The target is a DUF1801 domain-containing protein from Erysipelothrix: MEHIEQRLVHIISEIVGSPAQEYHLGKFEGLAWYLSNAETPVVSLKKYDKTVNVYAMTWSQNQELAKAVETTFGKTAIGKSCIRIRKLTPDREQVLKNVIQFEIGR

The starting design is a 91-residue helical minibinder: MIEPMIAIADSHPELYEELKSILEEAEETAERGDAEKLRDKILEAFRKVPIDNKEDRHRLWDIMILLQEMDKEELLRVLKYVVDYLERRLQ

Predicted structure:
């Protein structure tokens, strides 16, 4: 999972344009990214034993993007705000880039 | 821990019927430890509320994150607390 986490940190940081920050809320300990001057994260990331999870609030409201995520990751990897990643492929990387670009308004 | 949920519920009492329905369904489920489906249903109920200010959008983010680390027992306890709060308010 560390390899997947490091790759995703690179991808998200490049698109958002800022480094990951440590993020703590209640029992949640992970990483988050913020747009300039924002108080609310736009994306968060947490490594678990068997998945790395990407959390973001907006992408699932876009029907075309939500369908692409479902097709690429499968239904069991997806909540409305969460993508659970067990294995990272070039196709999954591209869909994740599209998700992050959507979340930051590009 | 439950403050962002109460803050949104306080301004959106229409959440009561949906959250109560989620609670009743979850209490009838025989399978223990299946938190993922319950978590998703709770979050989706809150996400449907029309949010038009930064404070409530931040609260919704906090709700999403806080729910990730809860097991089914914790999810049920929190859900019941919010349902009971709304029930008393509607009296």
């Amino acid at each position: 999972m560390e390899h997947i986490e490091q790759r995703l940190v690179h991808i998200i940081s490049e698109i958002v344009g800022s480094p990951a920050q440590e993020y703590h809320l209640g029992k949640f300990e992970g990483l988050a990214w913020y747009l300039s001057n924002a108080e609310t994260p736009v994306v968060s990331l947490k490594k678990y034993d068997k998945t790395v999870n990407v959390y973001a609030m907006t992408w699932s409201q876009n029907q075309e993007l939500a369908k692409a995520v479902e097709t690429t990751f499968g239904k069991t990897a997806i909540g409305k705000s969460c993508i659970r990643i067990r294995k990272l492929t070039p196709d999954r990387e591209q869909v994740l880039k599209n998700v992050i670009q959507f979340e930051i308004g590009r | 821990m439950i403050e962002p949920m109460i803050a949104i519920a306080d301004s959106h009492p229409e959440l009561y019927e949906e959250l109560k329905s989620i609670l009743e369904e979850a209490e009838e489920t025989a399978e223990r430890g299946d938190a993922e489906k319950l978590r998703d249903k709770i979050l989706e109920a809150f996400r449907k509320v029309p949010i038009d200010n930064k404070e409530d959008r931040h609260r919704l983010w906090d709700i999403m994150i806080l729910l990730q680390e809860m097991d089914k027992e914790e999810l049920l306890r929190v859900l019941k607390y919010v349902v009971d709060y709304l029930e008393r308010r509607l009296q």

The site spans several target strands and their neighboring loops. Target residues Y23, L25, F28, Y55 and M57 form a largely hydrophobic patch, with the positively charged K27, K46, K80 and R84 nearby. The binder lays its fourth helix across this patch, while its third helix reaches the target's K80 and R84.

Every structure and binding outcome here comes from computation, not experiment. Mutations are always in the binder, and the partners that a binder residue touches are always in the target. Each variant builds on the best design so far, called the current lead.

The first variant combines R47L and K80R. R47 lies against M57 and the target's K80, and hydrogen bonds to S60 and the M57 backbone. The binder's own K80 has no lasting target contact. In the model, the pair appears to improve binding. L47 keeps only the M57 contact, while binder residues D40 and L43 settle against the target's G79–K80 loop. Leucine is a natural partner for methionine, and removing the long arginine may let that loop come closer. Both mutations carry forward as the current lead.

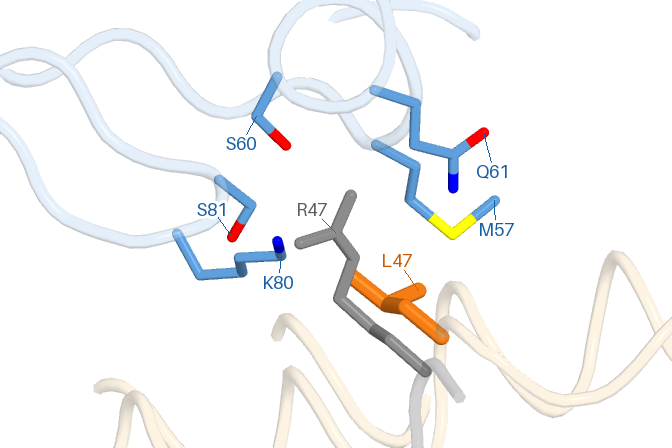
R47L beside target M57, S60, Q61, K80 and S81, with the old side chain in gray, the new one in orange and target residues in blue. Dashes in these pictures mark polar contacts in a single prediction; a bond that most other predictions lack is treated as absent in the text.

Next come Y16Q, which is off the interface, and L60Q, where the leucine grazes M57. Predicted binding stays about level, so the lead is unchanged. Q60 rests against M57 and binder Q68 picks up F28, suggesting that position 60 can accept a polar side chain.

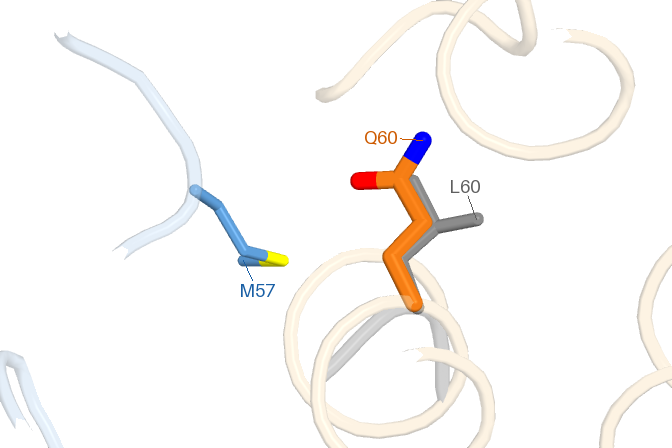
L60Q next to target M57.

L47V and Q68L change residues that touch M57 and Y55, respectively. With these mutations, modelled affinity falls. L68 reaches F28 as well as Y55, but V47 only brushes M57 and Q61. Valine may be too short here, though the two effects cannot be separated.

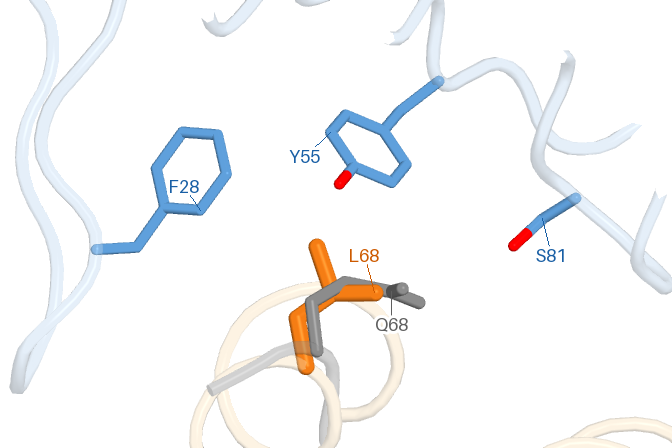
Q68L with target F28, Y55 and S81.

The next variant pairs D40W with Q68V. D40 sits against G79 and K80 and hydrogen bonds to the K80 backbone, while Q68 touches Y55. Relative to the current lead, it is predicted to bind about the same, and it is set aside. W40 extends to C82 and V68 to F28, but the backbone bond and binder L43's contact with K80 disappear. The gains and losses may cancel.

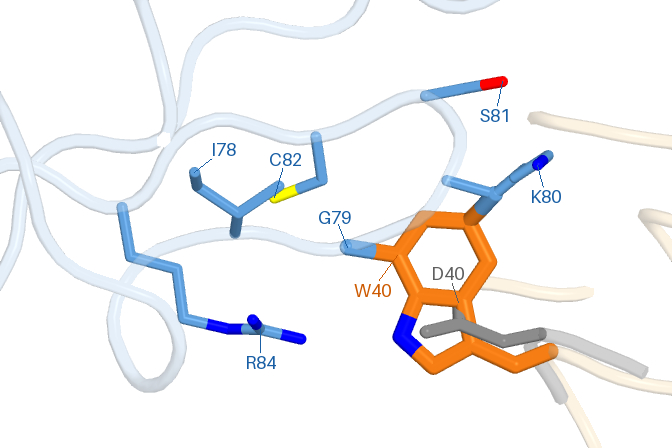
D40W alongside target residues I78 through C82 and R84.

L43Y and E44D alter two neighbors of target K80, with which E44 forms a salt bridge. Together they appear to impair computed binding. Y43 gains a hydrogen bond to S81, but D44 lacks the salt bridge and binder D40 loses its hold on the loop. A bulkier ring beside a shorter acid probably spoils the fit.

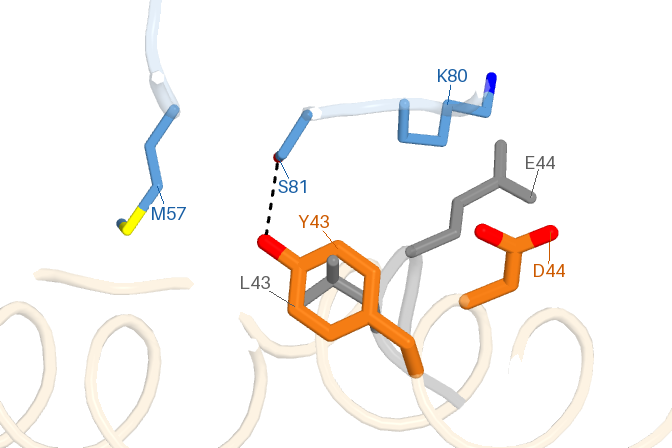
L43Y and E44D near target M57, K80 and S81.

E44L replaces the same salt-bridging glutamate, and M64N replaces a methionine lying on M57 and S81. Predicted binding drops. L44 still touches K80, N64 still touches M57, and binder residues N64 and Q68 both hydrogen bond to S81. Those bonds apparently fail to repay the loss of a charge pair and a large hydrophobic side chain.

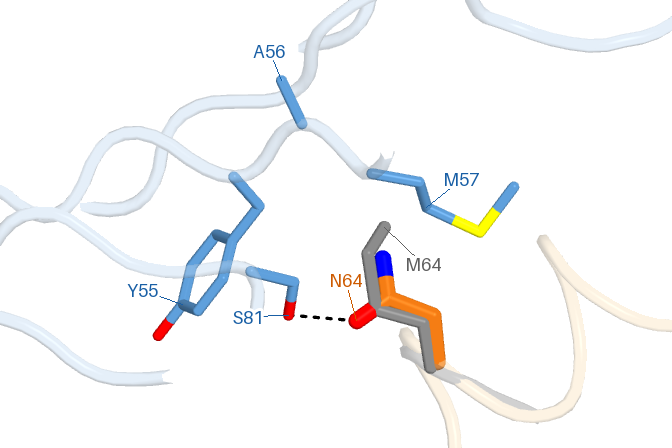
M64N among target Y55, A56, M57 and S81.

L60P and Q68E modify the fourth helix where it skims M57 and meets Y55. Expected affinity falls. E68 adds an F28 contact and a hydrogen bond to Y55, yet binder residues H58 and W61 let go of T40, and binder R39 ends up near the like-charged R84. Proline lacks the backbone NH that a helix uses for hydrogen bonding, so distortion is a plausible cause.

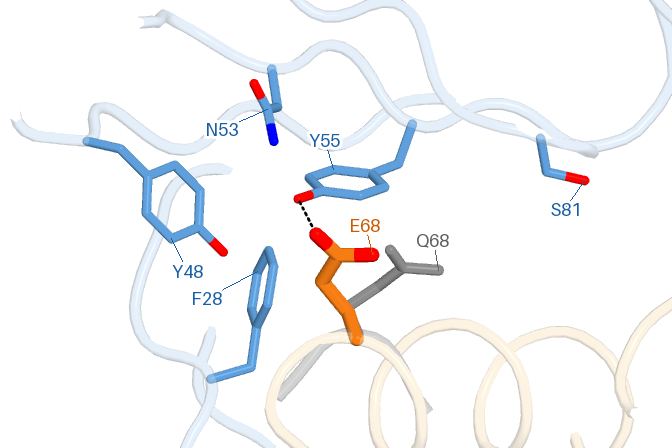
Q68E with target F28, Y48, N53, Y55 and S81.

Next are I65L and E69R. I65 nestles against Y23, L25 and F28. E69 touches K27 and F28, makes a backbone hydrogen bond to K27, forms a salt bridge with K46 and hydrogen bonds to Y48. Compared with the current lead, the variant is predicted to bind worse. L65 trades L25 for Y55, R69 keeps the packing but none of the polar bonds, and binder W61 loses its hydrogen bond to Y23. Either the altered shape or the positive charge near target lysines could be responsible.

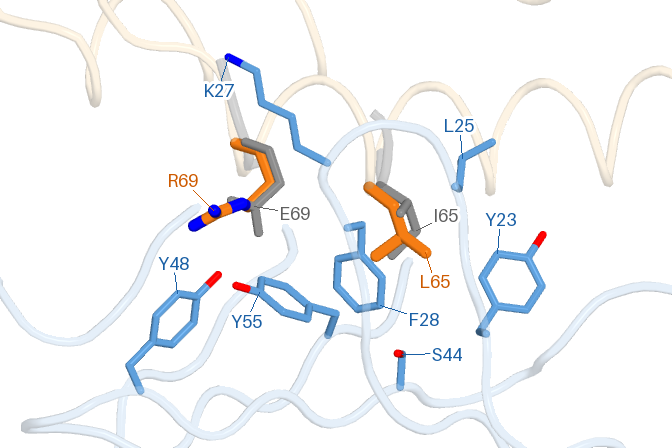
I65L and E69R facing target Y23, L25, K27, F28, Y48 and Y55.

D40R and I65K replace the aspartate on the target's G79–K80 loop and the isoleucine on Y23, L25 and F28. In the prediction, they appear to impair binding severely. The model finds no reliable placement for the binder, so there are no new contacts to read. Burying a lysine in a hydrophobic patch is likely costly, and R40 may also be repelled by target K80 and R84.

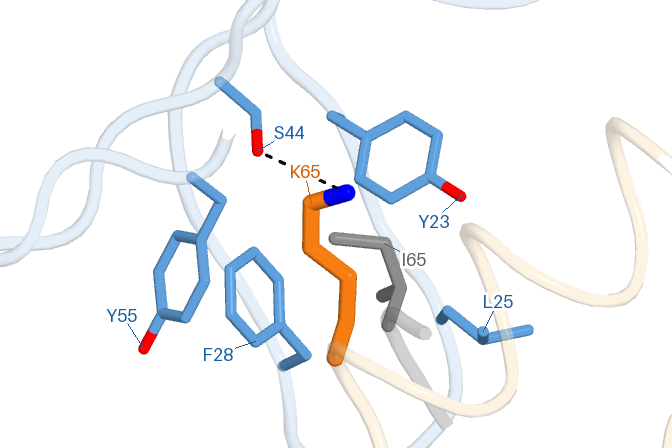
I65K with target Y23, L25, F28, S44 and Y55.

E36D and E74D shorten two glutamates that form salt bridges with R84 and K27, respectively. Computed binding stays roughly level, and the lead stands. D36 keeps its bridge, whereas D74 hardly reaches K27 and binder E69 loses its backbone bond to that lysine. The bridge from position 74 therefore seems dispensable.

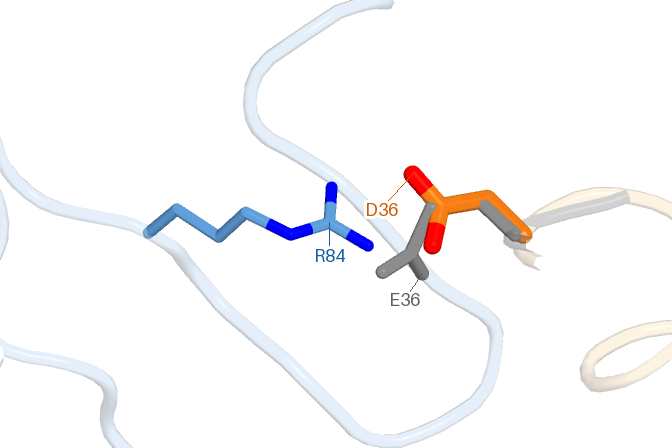
E36D opposite target R84.

E44V and E69K remove the acids paired with target K80 and K46. With these changes, predicted affinity falls. V44 still meets K80 and K69 still meets K27 and F28, but both salt bridges vanish, and binder residues D40 and L43 no longer lean on K80. Making the binder more positive probably suits this lysine-rich surface poorly.

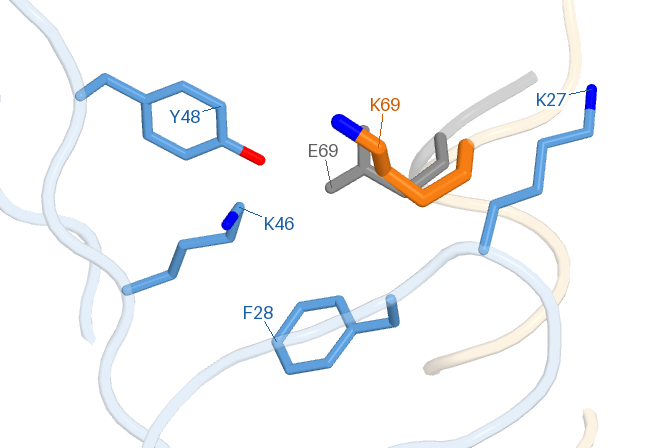
E69K near target K27, F28, K46 and Y48.

R32K and D52G affect a second-helix residue and a loop residue, neither in regular contact with the target. The variant is expected to bind much like the current lead and is not kept. The new residues make no lasting contact either, which likely explains the result.

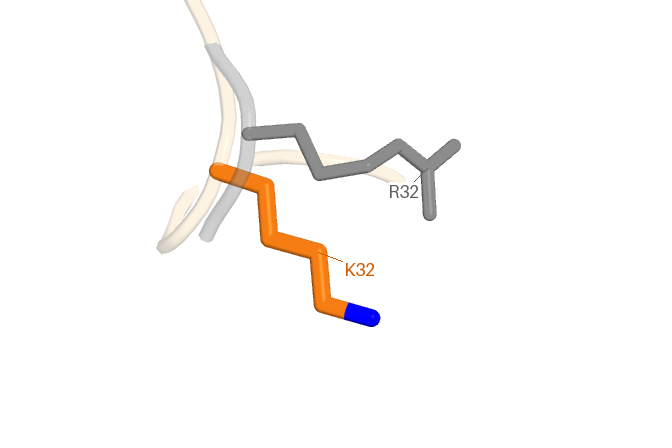
R32K, with no target residue close enough to draw.

R57K and I65P change an arginine resting on M57 and the isoleucine over Y23, L25 and F28. They appear to weaken modelled binding sharply. K57 only grazes T40 and M57, and P65 loses Y23. Binder D40 leaves its loop contacts for a salt bridge with R84, and binder K54 pairs with E39. Such scattered changes suggest that the proline distorts the central helix and shifts the binder.

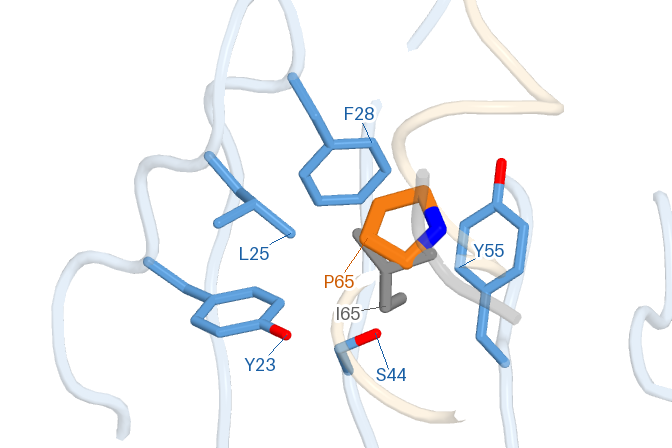
I65P with target Y23, L25, F28, S44 and Y55.

Q68N shortens the glutamine on Y55, and E69I replaces the glutamate that engages K27, F28, K46 and Y48. Given both mutations, predicted binding rises. N68 keeps Y55 and hydrogen bonds to S81, while I69 lies against K27 and F28 without the old polar bonds. Binder M64 now reaches A56, and binder I65 reaches Y55. Closer hydrophobic packing may outweigh the lost bonds, especially since a glutamate must shed water to enter an interface. This variant becomes the current lead.

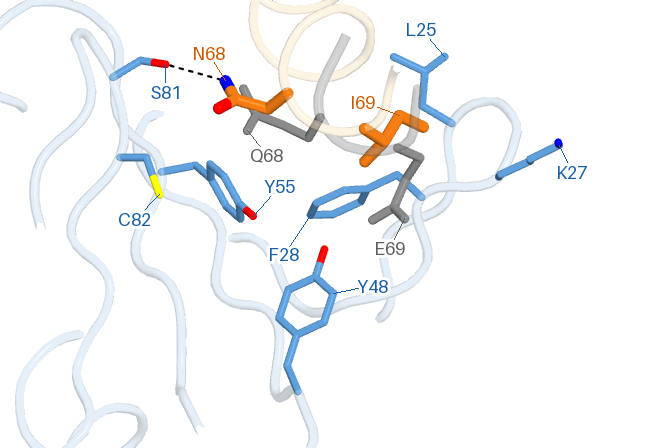
E69I and Q68N beside target K27, F28, Y48, Y55 and S81.

D62N neutralizes an aspartate touching L25, and I69E puts glutamate back where isoleucine meets K27 and F28. Computed affinity falls. N62 stays on L25 and E69 recovers all its polar bonds, but binder I65 loses Y55. This again hints that packing matters more here, although D62N may share the blame.

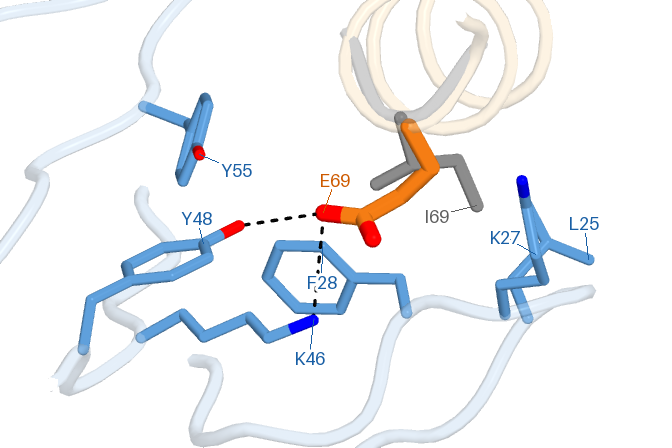
I69E among target L25, K27, F28, K46, Y48 and Y55.

Next, L47S is paired with N68V. L47 touches M57 and makes a backbone hydrogen bond to Q61, while N68 engages Y55 and S81. Against the current lead, this variant is predicted to bind worse. S47 manages only a glancing contact with K80, V68 gains F28 but gives up the S81 bond, and binder M64 slips off Y55 and A56. The loss of packing around target M57 is a likely contributor.

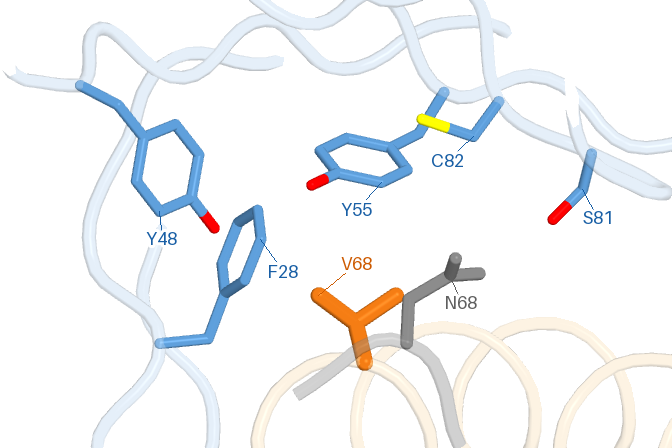
N68V with target F28, Y48, Y55, S81 and C82.

L66K and N68Q replace a leucine lying on L25 and the asparagine that meets Y55 and S81. They appear to impair predicted binding greatly. K66 and Q68 keep the same partners, and binder I65 loses Y55, so the contacts hardly explain the size of the drop. Since earlier leads carry Q68, the new charge against hydrophobic L25 is the stronger suspect.

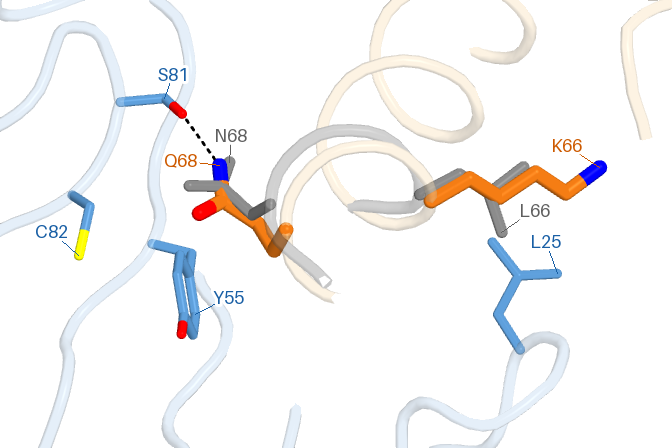
N68Q and L66K near target L25, Y55, S81 and C82.

The best design overall carries R47L, Q68N, E69I and K80R: MIEPMIAIADSHPELYEELKSILEEAEETAERGDAEKLRDKILEAFLKVPIDNKEDRHRLWDIMILLNIMDKEELLRVLRYVVDYLERRLQ

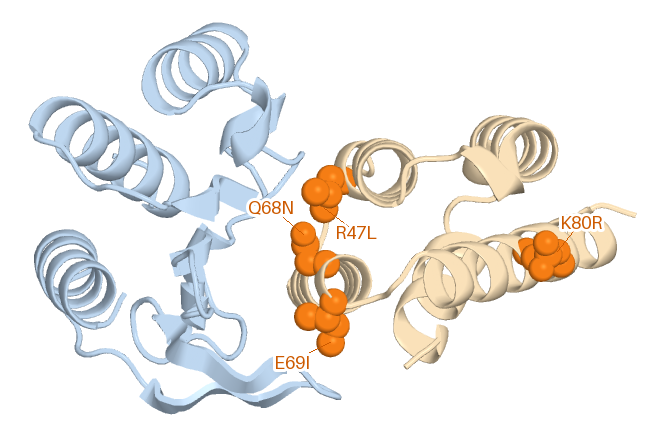
The final complex, with the target in pale blue, the binder in pale orange and side chains that differ from the start as orange spheres.

For this target, the predictions favor an unbroken helix with a hydrophobic face. Binder residues W61, M64, I65 and L66 cover the patch formed by target Y23, L25, F28, Y55 and M57, although the case for W61 rests on its contacts alone. Around that core, they favor leucine at 47 against M57, a short amide at 68 that bonds to S81, and isoleucine at 69 against K27 and F28. Acids at binder positions 36, 40 and 44 complement the target's K80 and R84, with glutamate preferred at 44 and more latitude at the other two.

The predictions argue against prolines in the fourth helix, positive charges at binder positions 65, 66 and 69, and smaller side chains at 47 or 64. Because every variant changes two residues, each of these preferences is an inference. Across the series, an extra hydrogen bond or salt bridge does not rescue predicted binding when the surrounding fit suffers.